Our starting design is a nanobody of 114 residues, which sits with its CDR loops and part of its framework against a largely helical patch of a bacterial minor capsid protein.

Target: MKTRKIKLRSIVKSHLPNKKWDAKFVYPNGNEKVVPFGARKNVNGKWVDMSDFTKHKNVTRKQRYLNRHSGMGEHWNKPDTPGALSKWILWNKPTLKASIADFKKRFNL

Starting nanobody: QVQLVESGGGLVQAGGSLRLSCAASGSIFSIYLNGWYRQAPGKQRELVAAILSDGITGYADSVKGRFTLSRDNAKNTVYLQMNSLKPEDTAVYYCNVIMDRVYWGQGTQVTVSS

Modelled complex:
Amino acid sequence: MKTRKIKLRSIVKSHLPNKKWDAKFVYPNGNEKVVPFGARKNVNGKWVDMSDFTKHKNVTRKQRYLNRHSGMGEHWNKPDTPGALSKWILWNKPTLKASIADFKKRFNL
Amino acid sequence: QVQLVESGGGLVQAGGSLRLSCAASGSIFSIYLNGWYRQAPGKQRELVAAILSDGITGYADSVKGRFTLSRDNAKNTVYLQMNSLKPEDTAVYYCNVIMDRVYWGQGTQVTVSS
Repeated sequence: MKTRKIKLRSIVKSHLPNKKWDAKFVYPNGNEKVVPFGARKNVNGKWVDMSDFTKHKNVTRKQRYLNRHSGMGEHWNKPDTPGALSKWILWNKPTLKASIADFKKRFNL
Repeated sequence: QVQLVESGGGLVQAGGSLRLSCAASGSIFSIYLNGWYRQAPGKQRELVAAILSDGITGYADSVKGRFTLSRDNAKNTVYLQMNSLKPEDTAVYYCNVIMDRVYWGQGTQVTVSS
């Protein structure tokens, strides 16, 4: 099979102050896309990470988050979207490393 | 496409027990997160209990120690054992599964008489 597919190049700290991560994708035509994901909030002039499942590991908070976000028009089957990245990387497995590995396997990236 | 069927609801006296079931059928791959919610008249739907595919559970504070969630992977079914029931547990109970999207059952009524 010819390997003309989307590739996940990297996940690094975001260039945006209100986001945790940038996912960098490379497309078959050579174009690149940066998708910021994971919320940070400003508290008294300082940006801080909002919690996620890789931090708190709480099953009921995971359920509530995923249930709420399922009704917000997110496309969890499109790996190059902020909602899918948040779901599969921040709200899937208890660690960031394990979630990234699962994400790459799930979407063949 | 996934269908969920809840069963086991009914009328029970305070202090009694009920066992709810949520059976999943259809295009099921590994179900990795199940939840039970409840909604009392005039109240918002609230999470009661959740279970991961590896069996790790979590409970709302209001039901800890009284409710136990378990799963039978061979039957694609989760069970909510509800003990020491109180009138405030009266609600319609809904199960869901979270996979590529969220699927909901139609609900089953639990009524606890004082």

Every structure here is predicted, and every statement about binding is inferred from those models, with nothing measured. Numbering runs sequentially along each chain and follows no antibody scheme.

At the centre of the site is the target's Q63. The nanobody's Y37 and N96 hydrogen bond to it, while its L33, L47 and A50 pack around it. In CDR2, L52 rests on target V59 and K62. In CDR3, I98 meets target L66, V102 lies against target S70 and W76, and M99 makes a backbone hydrogen bond to target K87. Framework residues Y37 and W104 lean on target N67.

Each candidate makes swaps in the reference, the best nanobody so far, and is compared with it.

## Candidate 1

We begin with L to I at position 33 and L to D at position 52, and predicted affinity is higher. In CDR1, I33 packs against target K62 and Q63, as the leucine does. In CDR2, D52 stays on target V59 and forms a salt bridge with K62. Elsewhere, binder D54 pairs with target K93, and binder Y37 leaves target N67. Matching the lysines with negative charge plausibly helps, though we cannot separate the swaps. Both are carried forward.

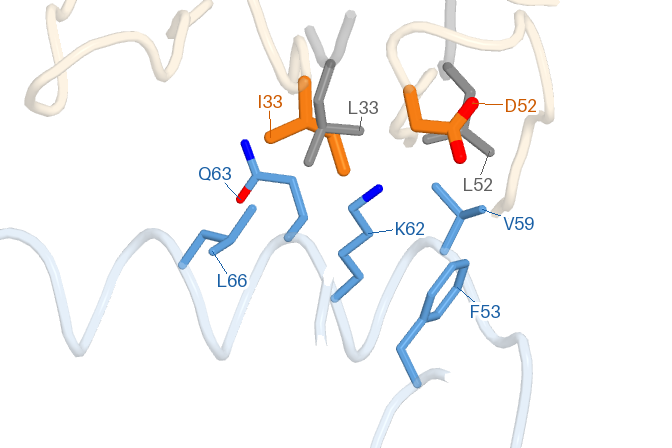
L to I at position 33 and L to D at position 52, with old side chains gray, new ones orange, and target residues including V59, K62 and Q63 blue. The close-ups each come from a single predicted structure, whose polar contacts are dashed; the text goes by what most predictions agree on, which may be fewer bonds.

## Candidate 2

With F to L at position 29 and I to T at position 56, predicted binding is stronger. Position 29, in CDR1, has no lasting target contact either way, and T56 in CDR2 keeps the contact with target V59. Binder D52 now also packs against target K62, and binder W104 against target N67, while the bridge to target K93 disappears. These shifts offer no clear explanation. This candidate becomes the reference.

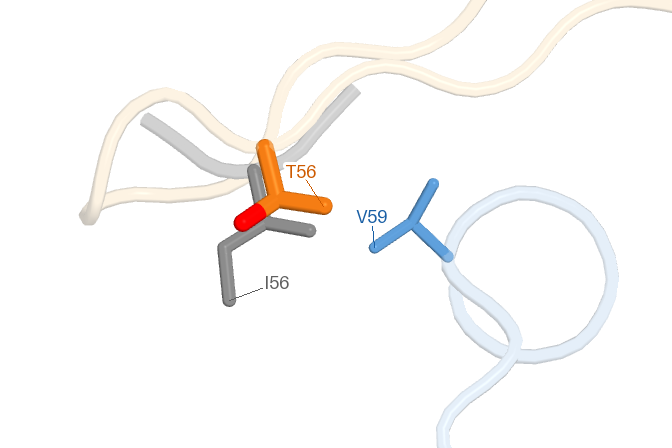
I to T at position 56, beside target V59.

## Candidate 3

Next come I to R at position 33 and D to P at position 52, and predicted affinity is far lower. In the reference, I33 grazes target K62, Q63 and L66, and D52 bridges to that same lysine. The candidate has no reliable pose. Removing an acid while adding a positive charge near K62 is probably unfavorable, and proline may strain CDR2.

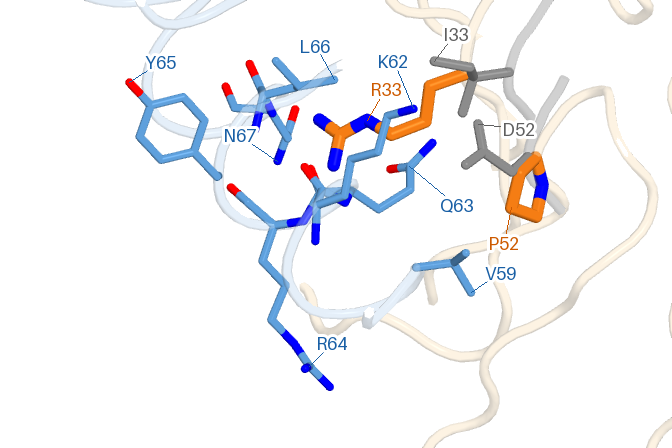
I to R at position 33 and D to P at position 52, laid onto the reference pose near target V59, K62 and Q63.

## Candidate 4

Swapping A to F at position 50 and T to I at position 57 makes predicted binding much weaker. The reference's small A50 fits against target V59, T60 and Q63, whereas its T57 only brushes V59. No convincing complex emerges. A phenyl ring may be too large for the alanine's space, although the pair does not isolate that effect.

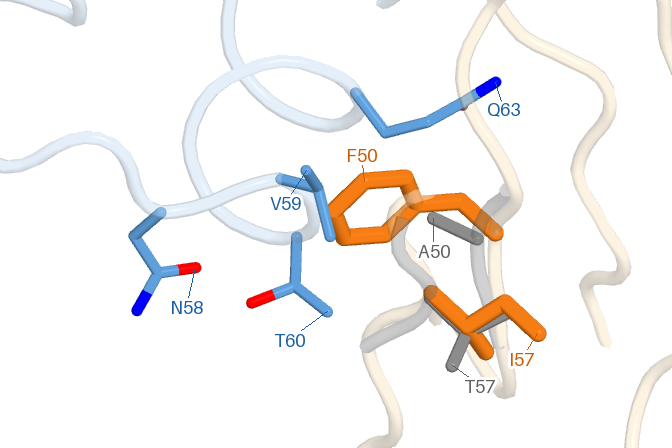
A to F at position 50 and T to I at position 57, overlaid on the reference pose by target V59, T60 and Q63.

## Candidate 5

Now take A to G at position 50 with N to D at position 96: predicted affinity is far lower. The binder's placement becomes uncertain, so we reason from the old contacts. Glycine removes the methyl group lying against target V59, T60 and Q63, and aspartate puts a charge where a neutral amide hydrogen bonds to Q63. Either could unsettle the centre of the interface.

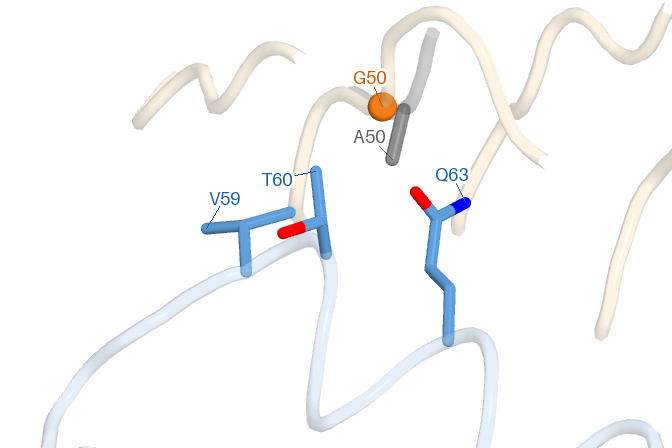
A to G at position 50, with target V59, T60 and Q63.

## Candidate 6

For G to V at position 58 and Y to M at position 59, predicted binding is much weaker. Both original CDR2 residues make only glancing contact, G58 with target V59 and T60, and Y59 with target T60. The candidate cannot be placed with confidence. Such light contacts explain little, but the glycine may allow a close approach or a backbone shape that valine cannot.

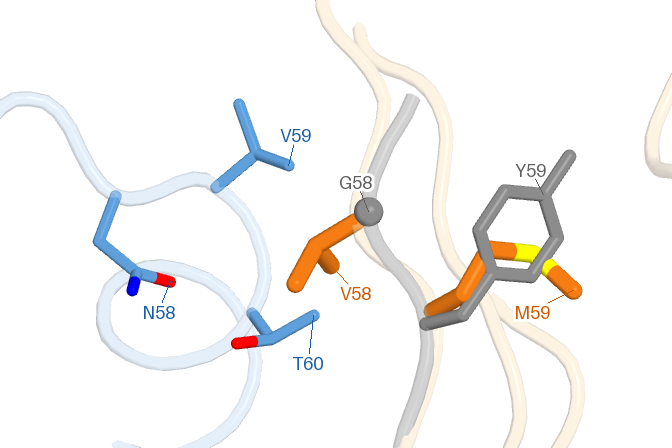
G to V at position 58 and Y to M at position 59, set on the reference pose beside target N58, V59 and T60.

## Candidate 7

Here we have G to A at position 35 and D to S at position 52, and predicted affinity is lower. Binder A35 packs against target Q63, which the glycine hardly reaches. Binder S52 hydrogen bonds to target K62, giving up the aspartate's salt bridge and packing. Other contacts appear, including binder Y32 on target W88, but binder A50 comes off target V59 and T60. The lost charge pairing and a crowded position 35 are both plausible costs.

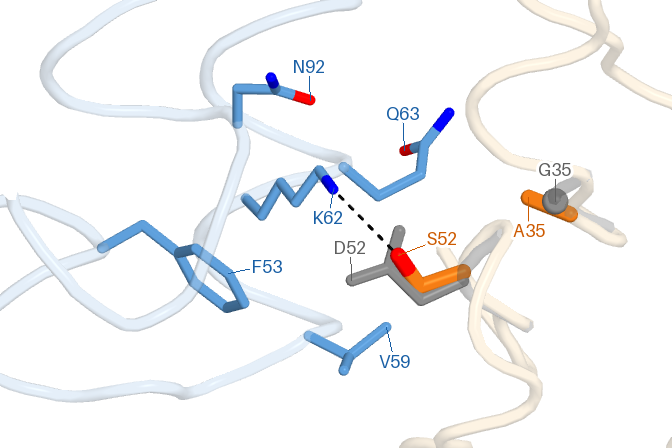
G to A at position 35 and D to S at position 52, near target V59, K62 and Q63.

## Candidate 8

Combining Y to R at position 59 with V to N at position 102 gives weaker predicted binding. Binder R59, like the tyrosine, just skims target T60. In CDR3, V102 lies on target S70 and W76, whereas N102 leaves W76 and hydrogen bonds to target N67 and S70. Meanwhile binder Y37 loses its hydrogen bond to target Q63, and binder A50 its packing on target V59 and T60. The new polar contacts apparently fail to repay those losses.

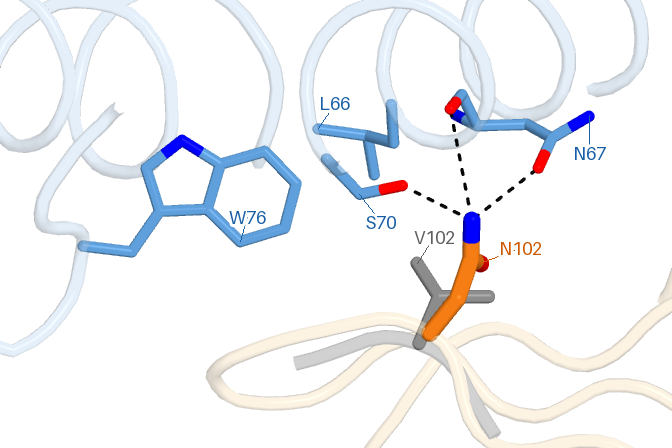
V to N at position 102, among target L66, N67, S70 and W76.

## Candidate 9

This candidate carries I to L at position 33 and G to R at position 58. Its predicted affinity is far lower, and no dependable pose is found. Leucine already fits against target K62 and Q63 in the starting design, so suspicion leans toward the arginine, a long, charged side chain where the binder's glycine passes close to target V59 and T60.

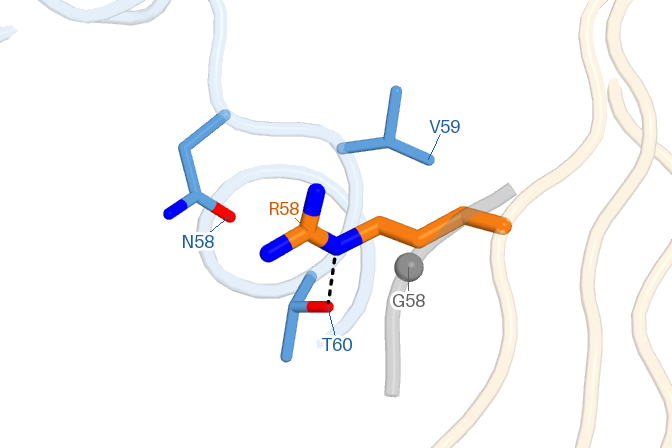
G to R at position 58, next to target N58, V59 and T60.

## Candidate 10

With I to T at position 31 and R to S at position 101, predicted affinity is higher. Position 31 has no stable target contact before or after, and position 101 only grazes target W76 in both. The gains come elsewhere: binder Y32 hydrogen bonds to target R106, binder I33 reaches target V59, and binder I98 packs against target W76. The smaller polar residues may let CDR1 and CDR3 settle more closely. We keep both swaps in the new reference.

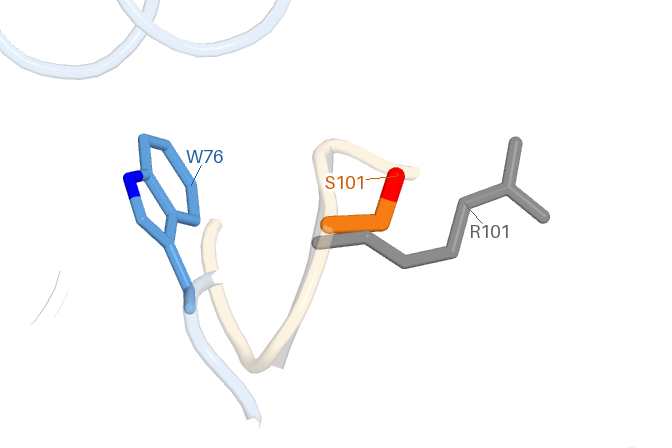
R to S at position 101, beside target W76.

## Candidate 11

We turn to I to N at position 33 and G to W at position 35, where predicted binding is much weaker. The reference's I33 covers target V59, K62 and Q63, and its G35 lightly touches Q63. The new complex is too uncertain to read. Asparagine would give up hydrophobic packing, and tryptophan probably needs more room than this central spot offers.

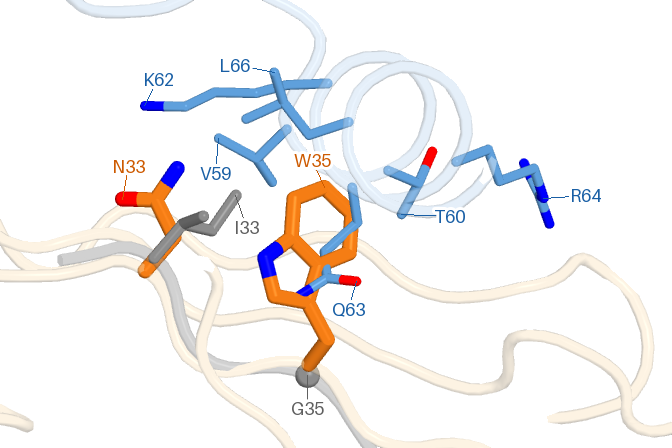
I to N at position 33 and G to W at position 35, laid onto the reference pose by target V59, K62 and Q63.

## Candidate 12

After Y to W at position 32 and D to N at position 100, predicted affinity is lower. Binder Y32 hydrogen bonds to target R106, but W32 finds no steady partner, and its neighbor I33 loses its packing on target V59, K62 and Q63. Binder N100 brushes target W76, as the aspartate does, and now K87 and W88 too. The losses cluster in CDR1, which suggests the tryptophan is responsible without proving it.

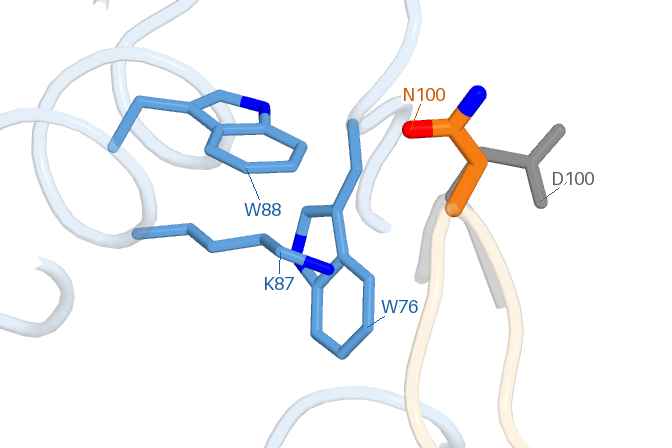
D to N at position 100, with target W76, K87 and W88.

## Candidate 13

Pairing G to L at position 35 with M to L at position 99 leaves predicted binding far weaker. There is no trustworthy pose to inspect. In the reference, M99 makes a backbone hydrogen bond to target K87, which leucine could in principle keep. Added bulk at position 35, next to target Q63, seems the likelier difficulty.

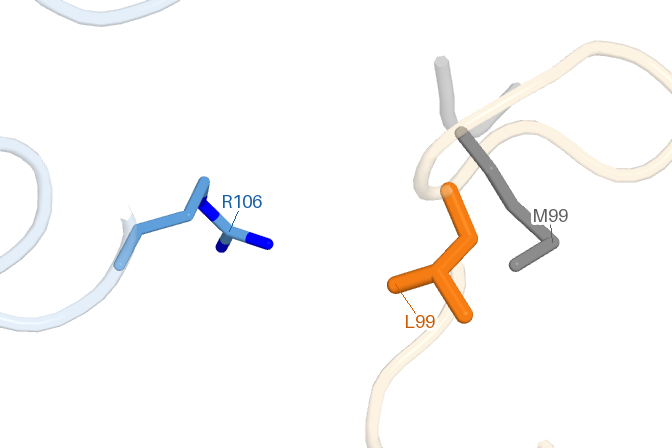
M to L at position 99, overlaid on the reference pose with target R106.

## Candidate 14

For T to I at position 57 and Y to F at position 59, predicted affinity is essentially unchanged. Old and new side chains alike only skim the target, position 57 at its V59 and position 59 at its T60. Binder V102 picks up packing on target W76. This edge of CDR2 seems to manage without either hydroxyl group, and the reference stays as it is.

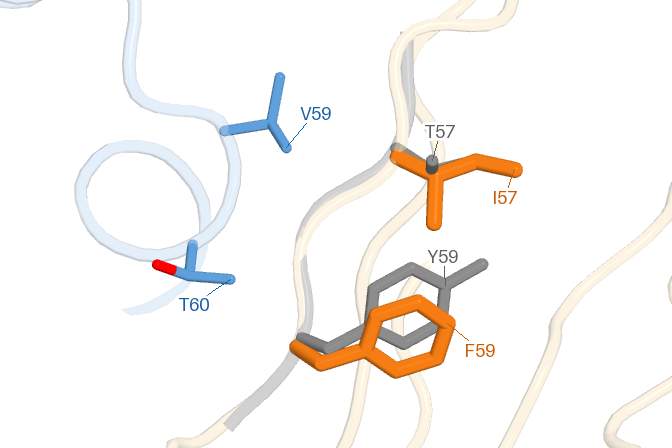
T to I at position 57 and Y to F at position 59, near target V59 and T60.

## Candidate 15

Consider A to I at position 50 and N to Y at position 96: predicted binding is much weaker. Both original residues meet target Q63, A50 by packing and N96 by a hydrogen bond. Both replacements are larger, and the binder finds no well-defined position. Crowding around that glutamine is a reasonable guess.

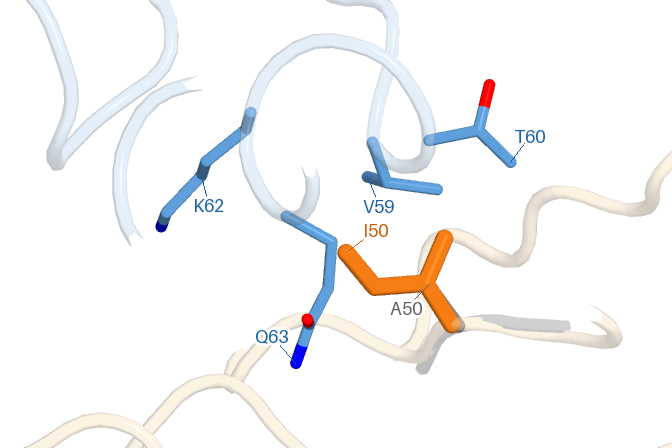
A to I at position 50, set on the reference pose against target V59, T60, K62 and Q63.

## Candidate 16

The swaps I to L at position 98 and V to T at position 102 yield far lower predicted affinity. In the reference, I98 lies against target Q63, L66 and W76, and V102 against target S70. Sizes hardly change, yet no credible pose remains. This patch may depend on isoleucine's particular branching, on valine's nonpolar surface, or on both.

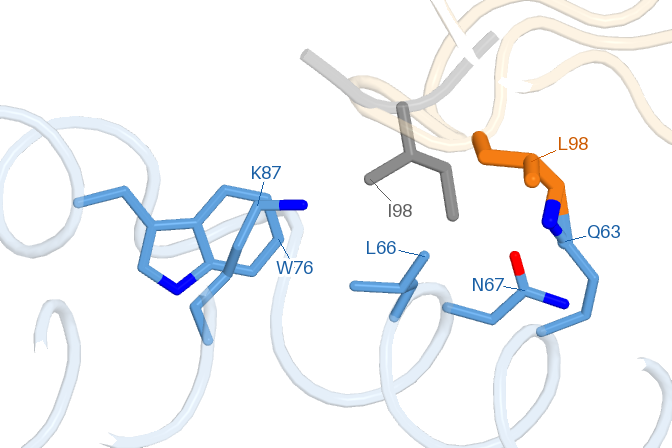
I to L at position 98, among target Q63, L66 and W76.

## Candidate 17

When we swap G to H at position 35 and D to I at position 52, predicted binding is far weaker. The pose is unresolved, but the old contacts suggest why. Histidine brings a ring into the glycine's space beside target Q63, and isoleucine cannot make the aspartate's salt bridge with target K62.

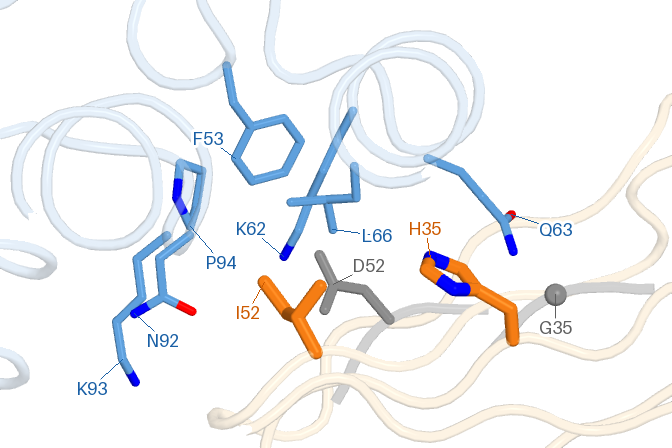
G to H at position 35 and D to I at position 52, near target K62, Q63 and L66.

## Candidate 18

With G to S at position 58 and V to T at position 102, predicted affinity is much lower. Binder S58 turns the glycine's faint contacts into packing on target V59 and T60, with a hydrogen bond to T60. Binder T102 trades packing on target S70 for hydrogen bonds to N67 and S70. Binder Y32 loses its bond to target R106. The contacts hardly explain so large a drop, though stripping water from the new hydroxyls may carry a cost.

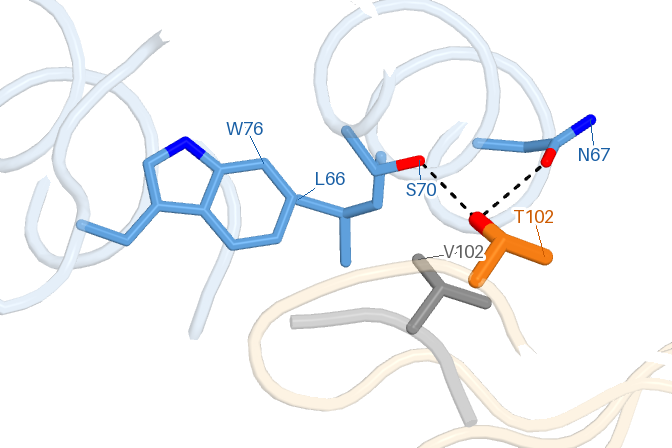
V to T at position 102, with target L66, N67, S70 and W76.

## Candidate 19

Putting Y to W at position 32 together with I to S at position 98 makes predicted binding far weaker. Binder W32 again lacks the bond to target R106. Binder S98 only brushes target Q63 and L66, where isoleucine packs against both and W76. Binder I33 also slips off target V59 and Q63, and binder Y37 keeps packing but no hydrogen bond at Q63. The drop exceeds that of candidate 12, which shares W32, suggesting that hydrophobic bulk at position 98 matters.

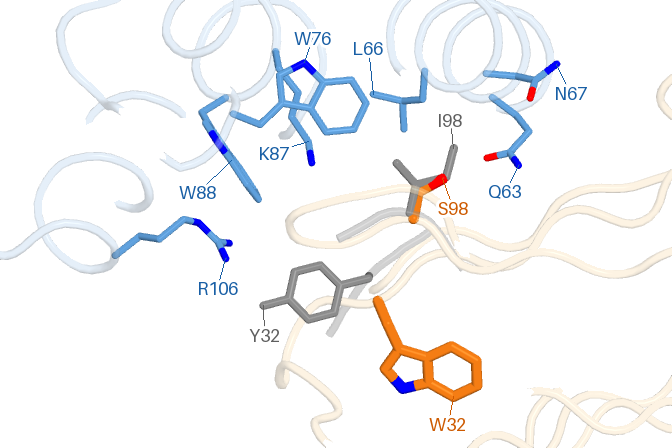
Y to W at position 32 and I to S at position 98, near target Q63, L66, W76 and R106.

## The resulting design

The best design is candidate 10: QVQLVESGGGLVQAGGSLRLSCAASGSILSTYINGWYRQAPGKQRELVAAIDSDGTTGYADSVKGRFTLSRDNAKNTVYLQMNSLKPEDTAVYYCNVIMDSVYWGQGTQVTVSS

It carries F to L at position 29, I to T at position 31, L to I at position 33, L to D at position 52, I to T at position 56 and R to S at position 101. Its predicted affinity is far higher than the starting design's, and its interface is modelled with confidence.

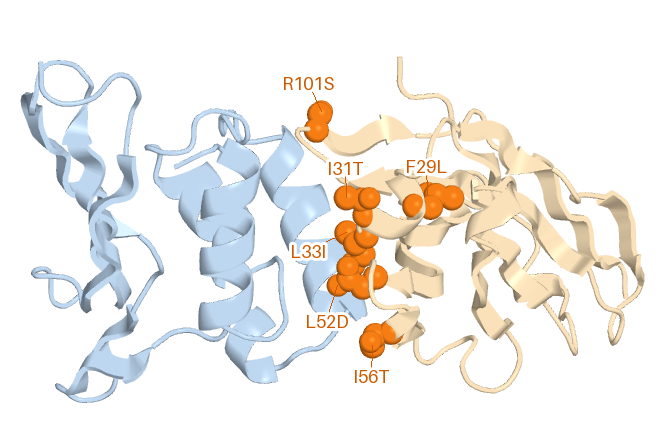
The whole final complex, with the target pale blue, the binder pale orange and the side chains that differ from the start as orange spheres.

## What this target wants

Because the swaps come in pairs, lessons about single positions remain inferences. The predictions favor a snug fit around target Q63, with hydrogen bonds from binder Y37 and N96 and nonpolar packing from binder I33, L47, A50 and I98, the last also reaching target L66 and W76. Around that core, they favor an acid at binder position 52 for target K62, tyrosine at 32 for target R106, a backbone hydrogen bond from 99 to target K87, and valine at 102 against target S70. Small polar residues suit binder positions 31, 56 and 101.

The predictions argue against adding any side chain to binder G35 or G58, making A50 larger or smaller, replacing N96 or I98, and putting polar or charged residues at 33. They also disfavor trading the packing at 102 for hydrogen bonds: on this surface, extra polar contacts can accompany weaker predicted binding, while the favored designs preserve the close fit around target Q63 and the charge pair with target K62.